# Mutants of a nanobody designed against the signal recognition particle 19 kDa protein

The starting design is a nanobody that sits across a helix and a neighbouring strand of the signal recognition particle 19 kDa protein from a Thermoproteota archaeon. All structures and binding outcomes described here are computed, and none is an experimental measurement.

Target sequence: MKVRDFIIIWPVYLEASLSRKEGRRVPLKIAIEKVKIEEIALAASQLNYKVEIIPDKAYPRCWWIKGCVKLYPKKEKKNDLLKKIAIRIKENRSKSILRHSFR

Starting nanobody: QVQLQESGGGLVQPGGSLRLSCAASGSSFVLYEMGWYRQAPGKQREQVATIQLGGRGNYADSVKGRFTISRDNAKNTVYLQMNSLKPEDTAVYYCNAGMWINGGREGESWGQGTQVTVSS

Residues are numbered sequentially along each chain, without an antibody numbering scheme. On the helix, CDR1 residue V30 rests against target E38 and L42, with L31 also touching E38. In CDR2, L53 meets target A41, and the G54 backbone hydrogen-bonds to target S45.

CDR3 follows the strand. Its W100 lies over target K50 and E52, and both W100 and N102 form main-chain hydrogen bonds with the backbone of target I53. Binder I101 contacts target P55, while the G103 backbone bonds to target E52.

All mutations are in the nanobody. Each mutant is built on and compared with the parent, the best design up to that point.

## G54Y

G54Y is predicted to bind far more weakly than the starting design. Glycine brings the CDR2 backbone close enough to hydrogen-bond with target S45, whereas the tyrosine mutant has no reliable pose. An aromatic ring probably finds no room so near the helix.

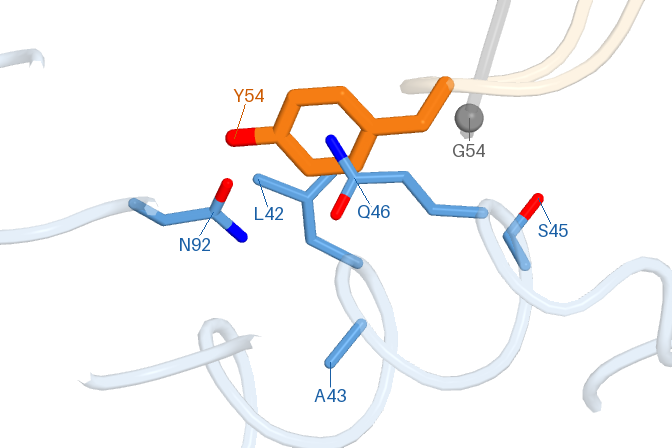
G54Y laid onto the parent's pose near target L42, S45 and Q46, with the old side chain gray, the new one orange and target residues blue. Only one of the repeated predictions is pictured each time, with dashes for its possible hydrogen bonds; the text counts only contacts that most of the models share.

## W100I

W100I ranks worse. Tryptophan covers target K50 and E52 while its backbone pairs with I53, but with isoleucine the complex cannot be modelled with confidence. A smaller, purely hydrophobic group may be a poor match for these charged neighbours.

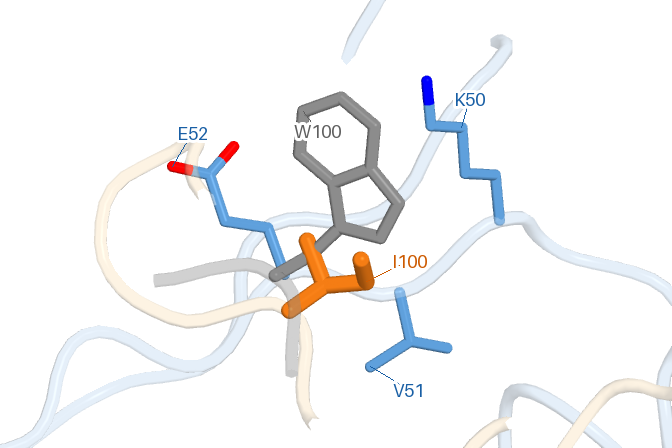
W100I beside target K50, V51 and E52.

## W100N

W100N is expected to be a stronger binder and becomes the parent. Asparagine gives up the packing against target K50, keeps the contacts with E52 and I53, and adds a hydrogen bond to the backbone of V51. A strand edge exposes polar main-chain groups, and satisfying one with a short amide seems to be worth more than covering the surface with a ring.

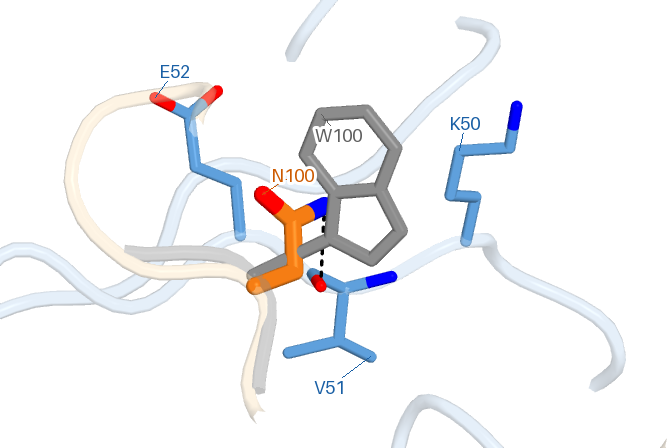
W100N with target K50, V51 and E52.

## N102R

N102R is inferior by the score and is set aside. Arginine retains the backbone pairing with target I53 and adds a salt bridge to target D56. Elsewhere, binder I101 gains contact with I53, but binder V30 loses its packing against target E38. That loss on the helix may outweigh the gains, especially as exposed salt bridges often contribute little.

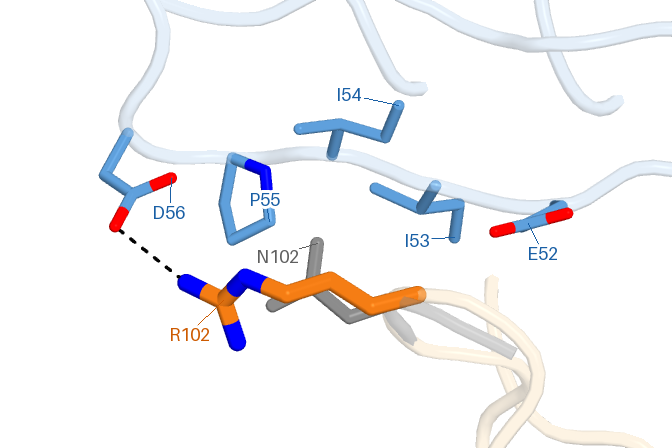
N102R along target residues E52 to D56.

## I101L

I101L is predicted to bind much worse. Isoleucine rests on target P55, and its isomer leucine leaves the nanobody without a dependable pose. Branching next to the backbone may help isoleucine keep CDR3 extended or fit the proline ring, though no contacts are available to confirm this.

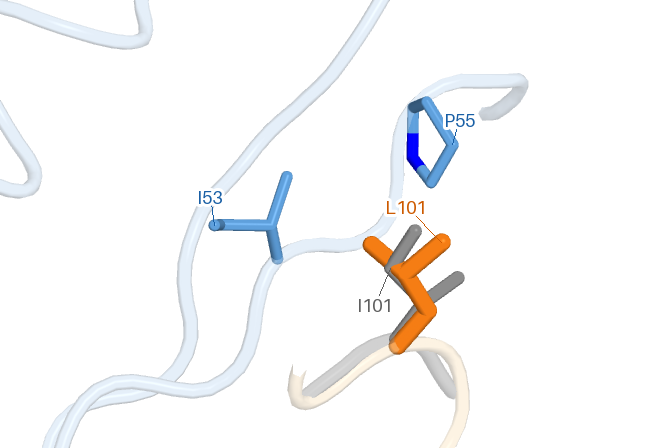
I101L near target I53 and P55.

## G54R

With G54R, the nanobody ranks far worse. No convincing pose replaces the one in which glycine bonds to target S45. Flexible, charged arginine fares like rigid tyrosine, which suggests that the problem is space beside the helix.

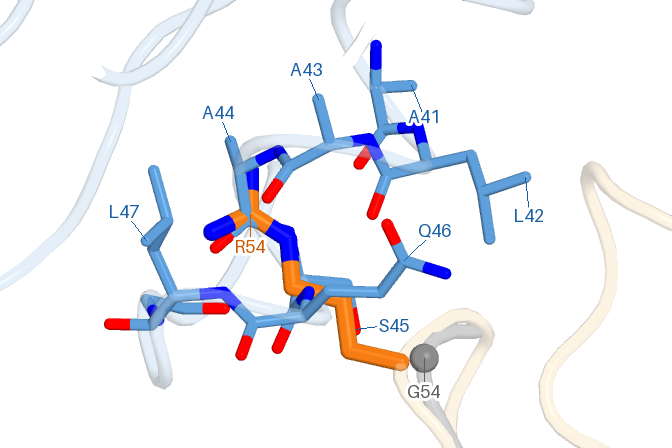
G54R superimposed on the parent's pose, beside target A41, L42, S45 and Q46.

## R56S+N100W

R56S+N100W is expected to be a much weaker binder. In the parent, CDR2 residue R56 packs against and hydrogen-bonds to target N48, which the shorter serine only grazes. Restoring tryptophan removes the bond to the target V51 backbone. Binder L53 gains contact with V51, while binder V30 loses target E38. The earlier single mutant implicates position 100, but the cost of R56S cannot be separated out.

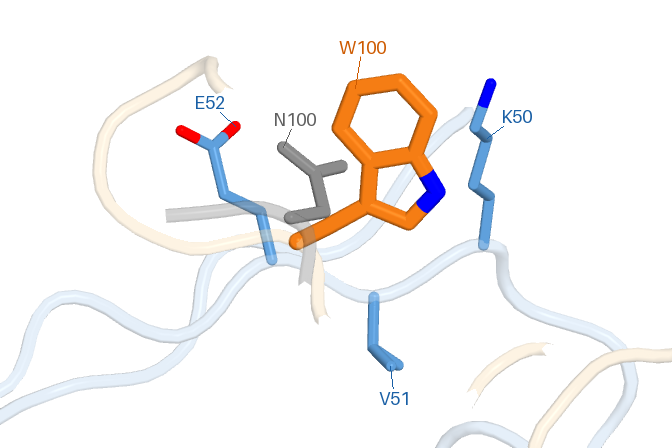
The N100W mutation of this pair, with target K50, V51 and E52.

## G107R

G107R is superior by the score and is carried forward alongside W100N. Neither glycine nor arginine at this CDR3 position touches the target consistently, so the contacts do not explain the gain. An indirect effect on loop shape or overall charge is possible.

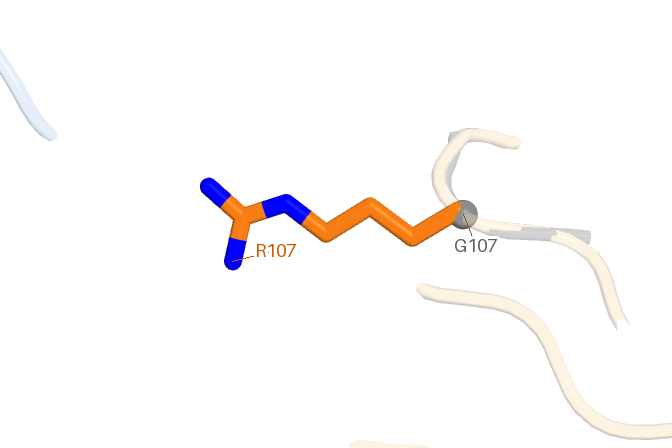
G107R, with no target residue close enough to be drawn.

## N102R in the G107R background

Here N102R ranks about level with the parent, which is retained. The backbone still pairs with target I53, and arginine adds packing against target I54 and a salt bridge to D56. Binder V30 keeps its contacts this time, yet the extra interactions bring no predicted benefit.

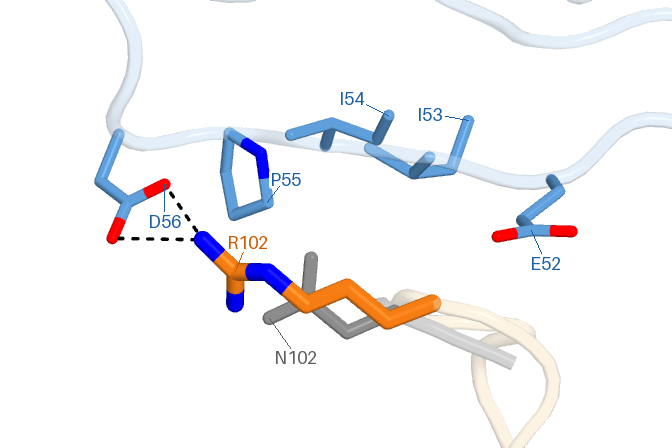
N102R in the G107R background, beside target I53, I54, P55 and D56.

## L53V+G54R

The double mutant L53V+G54R is predicted to bind far more weakly. It alters two CDR2 residues that meet the helix, L53 at target A41 and G54 at target S45, and yields no trustworthy pose. G54R had this effect alone, so the result says little about valine.

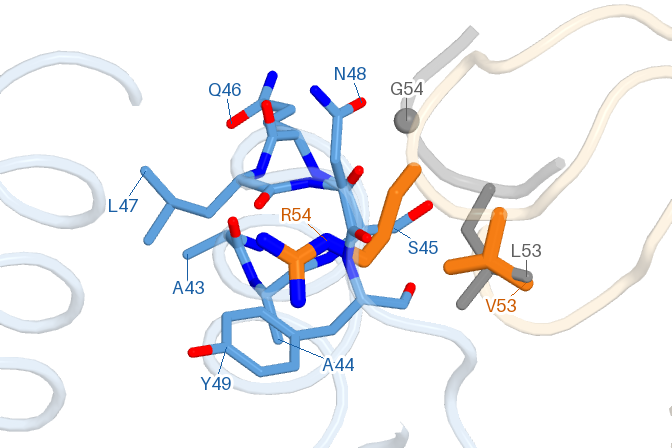
L53V+G54R laid onto the parent's pose near target A44, S45, Q46 and N48.

## V30H

V30H is markedly inferior by the score. Valine nestles against target E38 and L42, whereas histidine makes no lasting contact. The nanobody shifts, and binder L31 loses a contact with target I53 that it has in the parent. A compact hydrophobic group appears to suit this patch of helix better than a larger, polar ring.

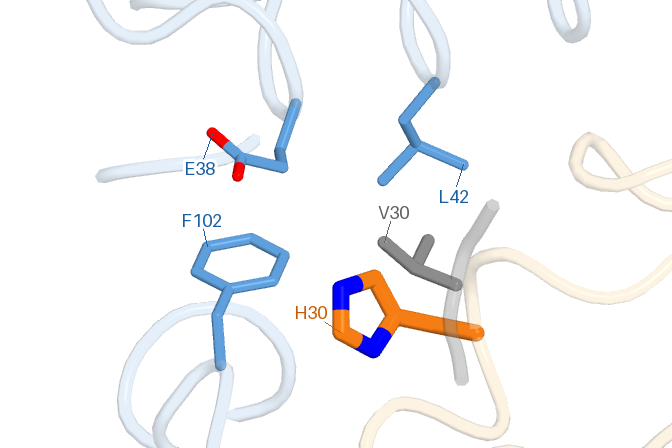
V30H with target E38, L42 and F102.

## M99Q+N100W

M99Q+N100W ranks much worse. Binder position 99 has no stable target contact as either methionine or glutamine. Tryptophan again packs against target K50 and E52 without bonding to the V51 backbone, and binder V30 loses its hold on target E38. Removing the asparagine probably contributes, while the share due to M99Q is unknown.

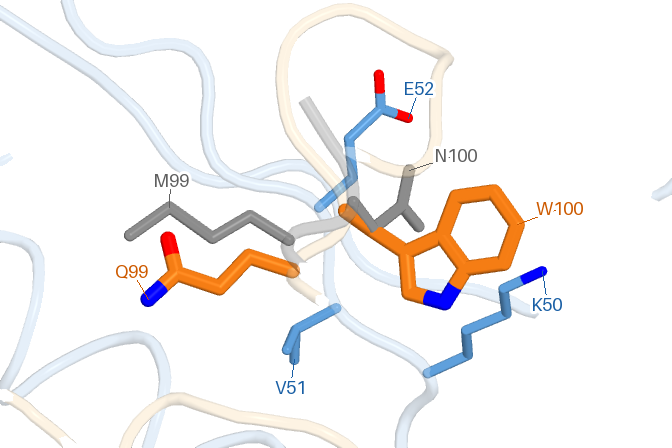
M99Q+N100W near target K50, V51 and E52.

## S28R+G104R

S28R+G104R is predicted to bind more tightly and becomes the parent. In CDR1, serine only brushes target E38, but the long, positive arginine forms a salt bridge with it. Binder position 104 has no persistent target contact before or after, and binder L31 loses its packing against target I53. The salt bridge is a plausible source of the gain, although neither mutation is tested alone.

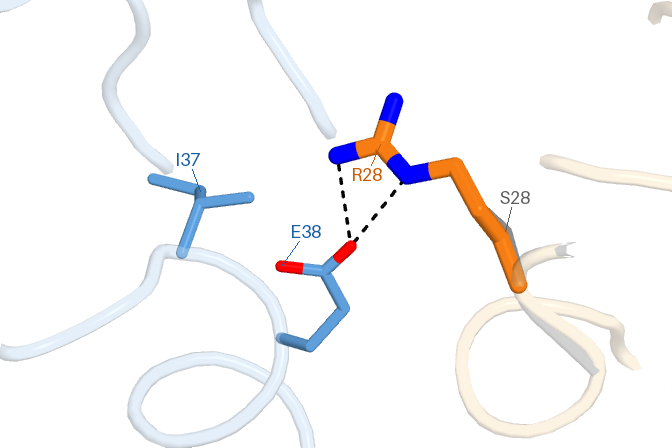
The S28R mutation of this pair, beside target I37 and E38.

## R28N+N100W

R28N+N100W is expected to be a far weaker binder. Short, neutral asparagine at position 28 scarcely reaches target E38, and the salt bridge disappears. Tryptophan at position 100 once more trades the bond to target V51 for packing against K50. With a polar interaction lost on both helix and strand, the penalty cannot be assigned to just one mutation.

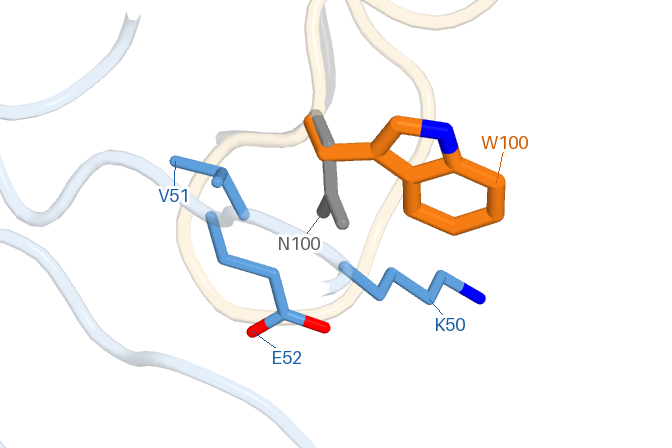
The N100W mutation of this pair, over target K50, V51 and E52.

## I101R+G103K

I101R+G103K is predicted to bind much worse. Arginine still touches target P55 and also reaches I53, while lysine preserves the backbone bond to target E52. Binder L31 regains target I53, and the binder N102 backbone bonds to E52. However, binder N100 loses both its bond to target V51 and its packing against E52. The pair seems to disturb how CDR3 lies along the strand, and either mutation could be responsible.

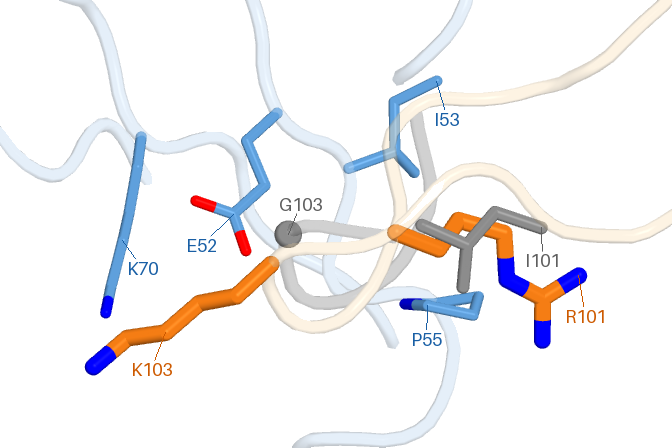
I101R+G103K with target E52, I53, P55 and K70.

## N102R in the S28R+G104R background

On this parent, N102R leaves predicted binding essentially unchanged and is not adopted. Arginine again keeps the backbone pairing with target I53, packs against I54 and forms a salt bridge with D56. These side-chain contacts give no advantage in any background tried.

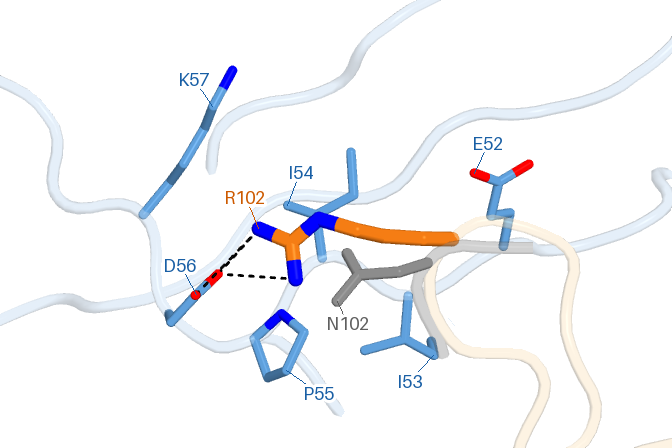
N102R in the S28R+G104R background, along target residues E52 to K57.

## The final design

The best design overall is S28R+W100N+G104R+G107R, which ranks far better than the starting nanobody and has a confidently predicted interface. Its model also shows a salt bridge between framework residue D72 and target R99, which no mutant probes.

Final nanobody: QVQLQESGGGLVQPGGSLRLSCAASGSRFVLYEMGWYRQAPGKQREQVATIQLGGRGNYADSVKGRFTISRDNAKNTVYLQMNSLKPEDTAVYYCNAGMNINGRRERESWGQGTQVTVSS

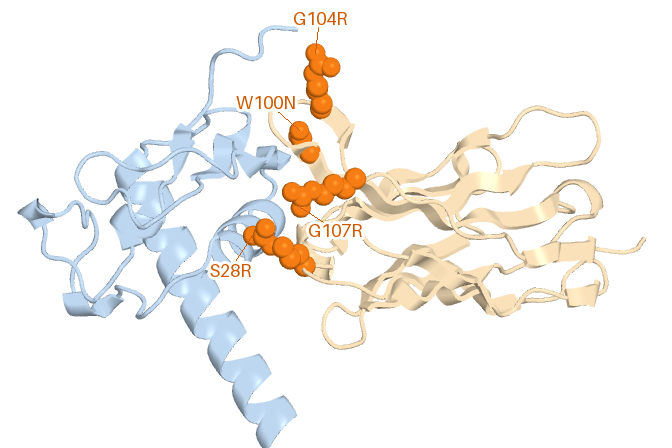
The final complex, with the target pale blue, the nanobody pale orange and side chains that differ from the start shown as orange spheres.

## What the target wants from a binder

Along the target strand, the predictions favor backbone pairing with I53 through binder positions 100 and 102. Position 100 does best with asparagine, a short polar side chain that bonds to the target V51 backbone, and worse with tryptophan or isoleucine. Isoleucine is preferred at binder position 101, against target P55, where even leucine is poorly tolerated.

On the helix, they favor a compact hydrophobic residue at binder position 30 against target E38 and L42, and glycine at position 54 beside target S45. Arginine at binder position 28 complements E38, though its benefit is seen only together with G104R. Binder R56, which reaches target N48, is worth keeping on similarly indirect evidence, and R107 improves the ranking without a steady contact.

The changes to avoid are bulk at binder position 54, histidine at 30, and mutations that pull N100 away from the strand. Reaching for target D56 with arginine at binder position 102 adds contacts without improving predicted binding.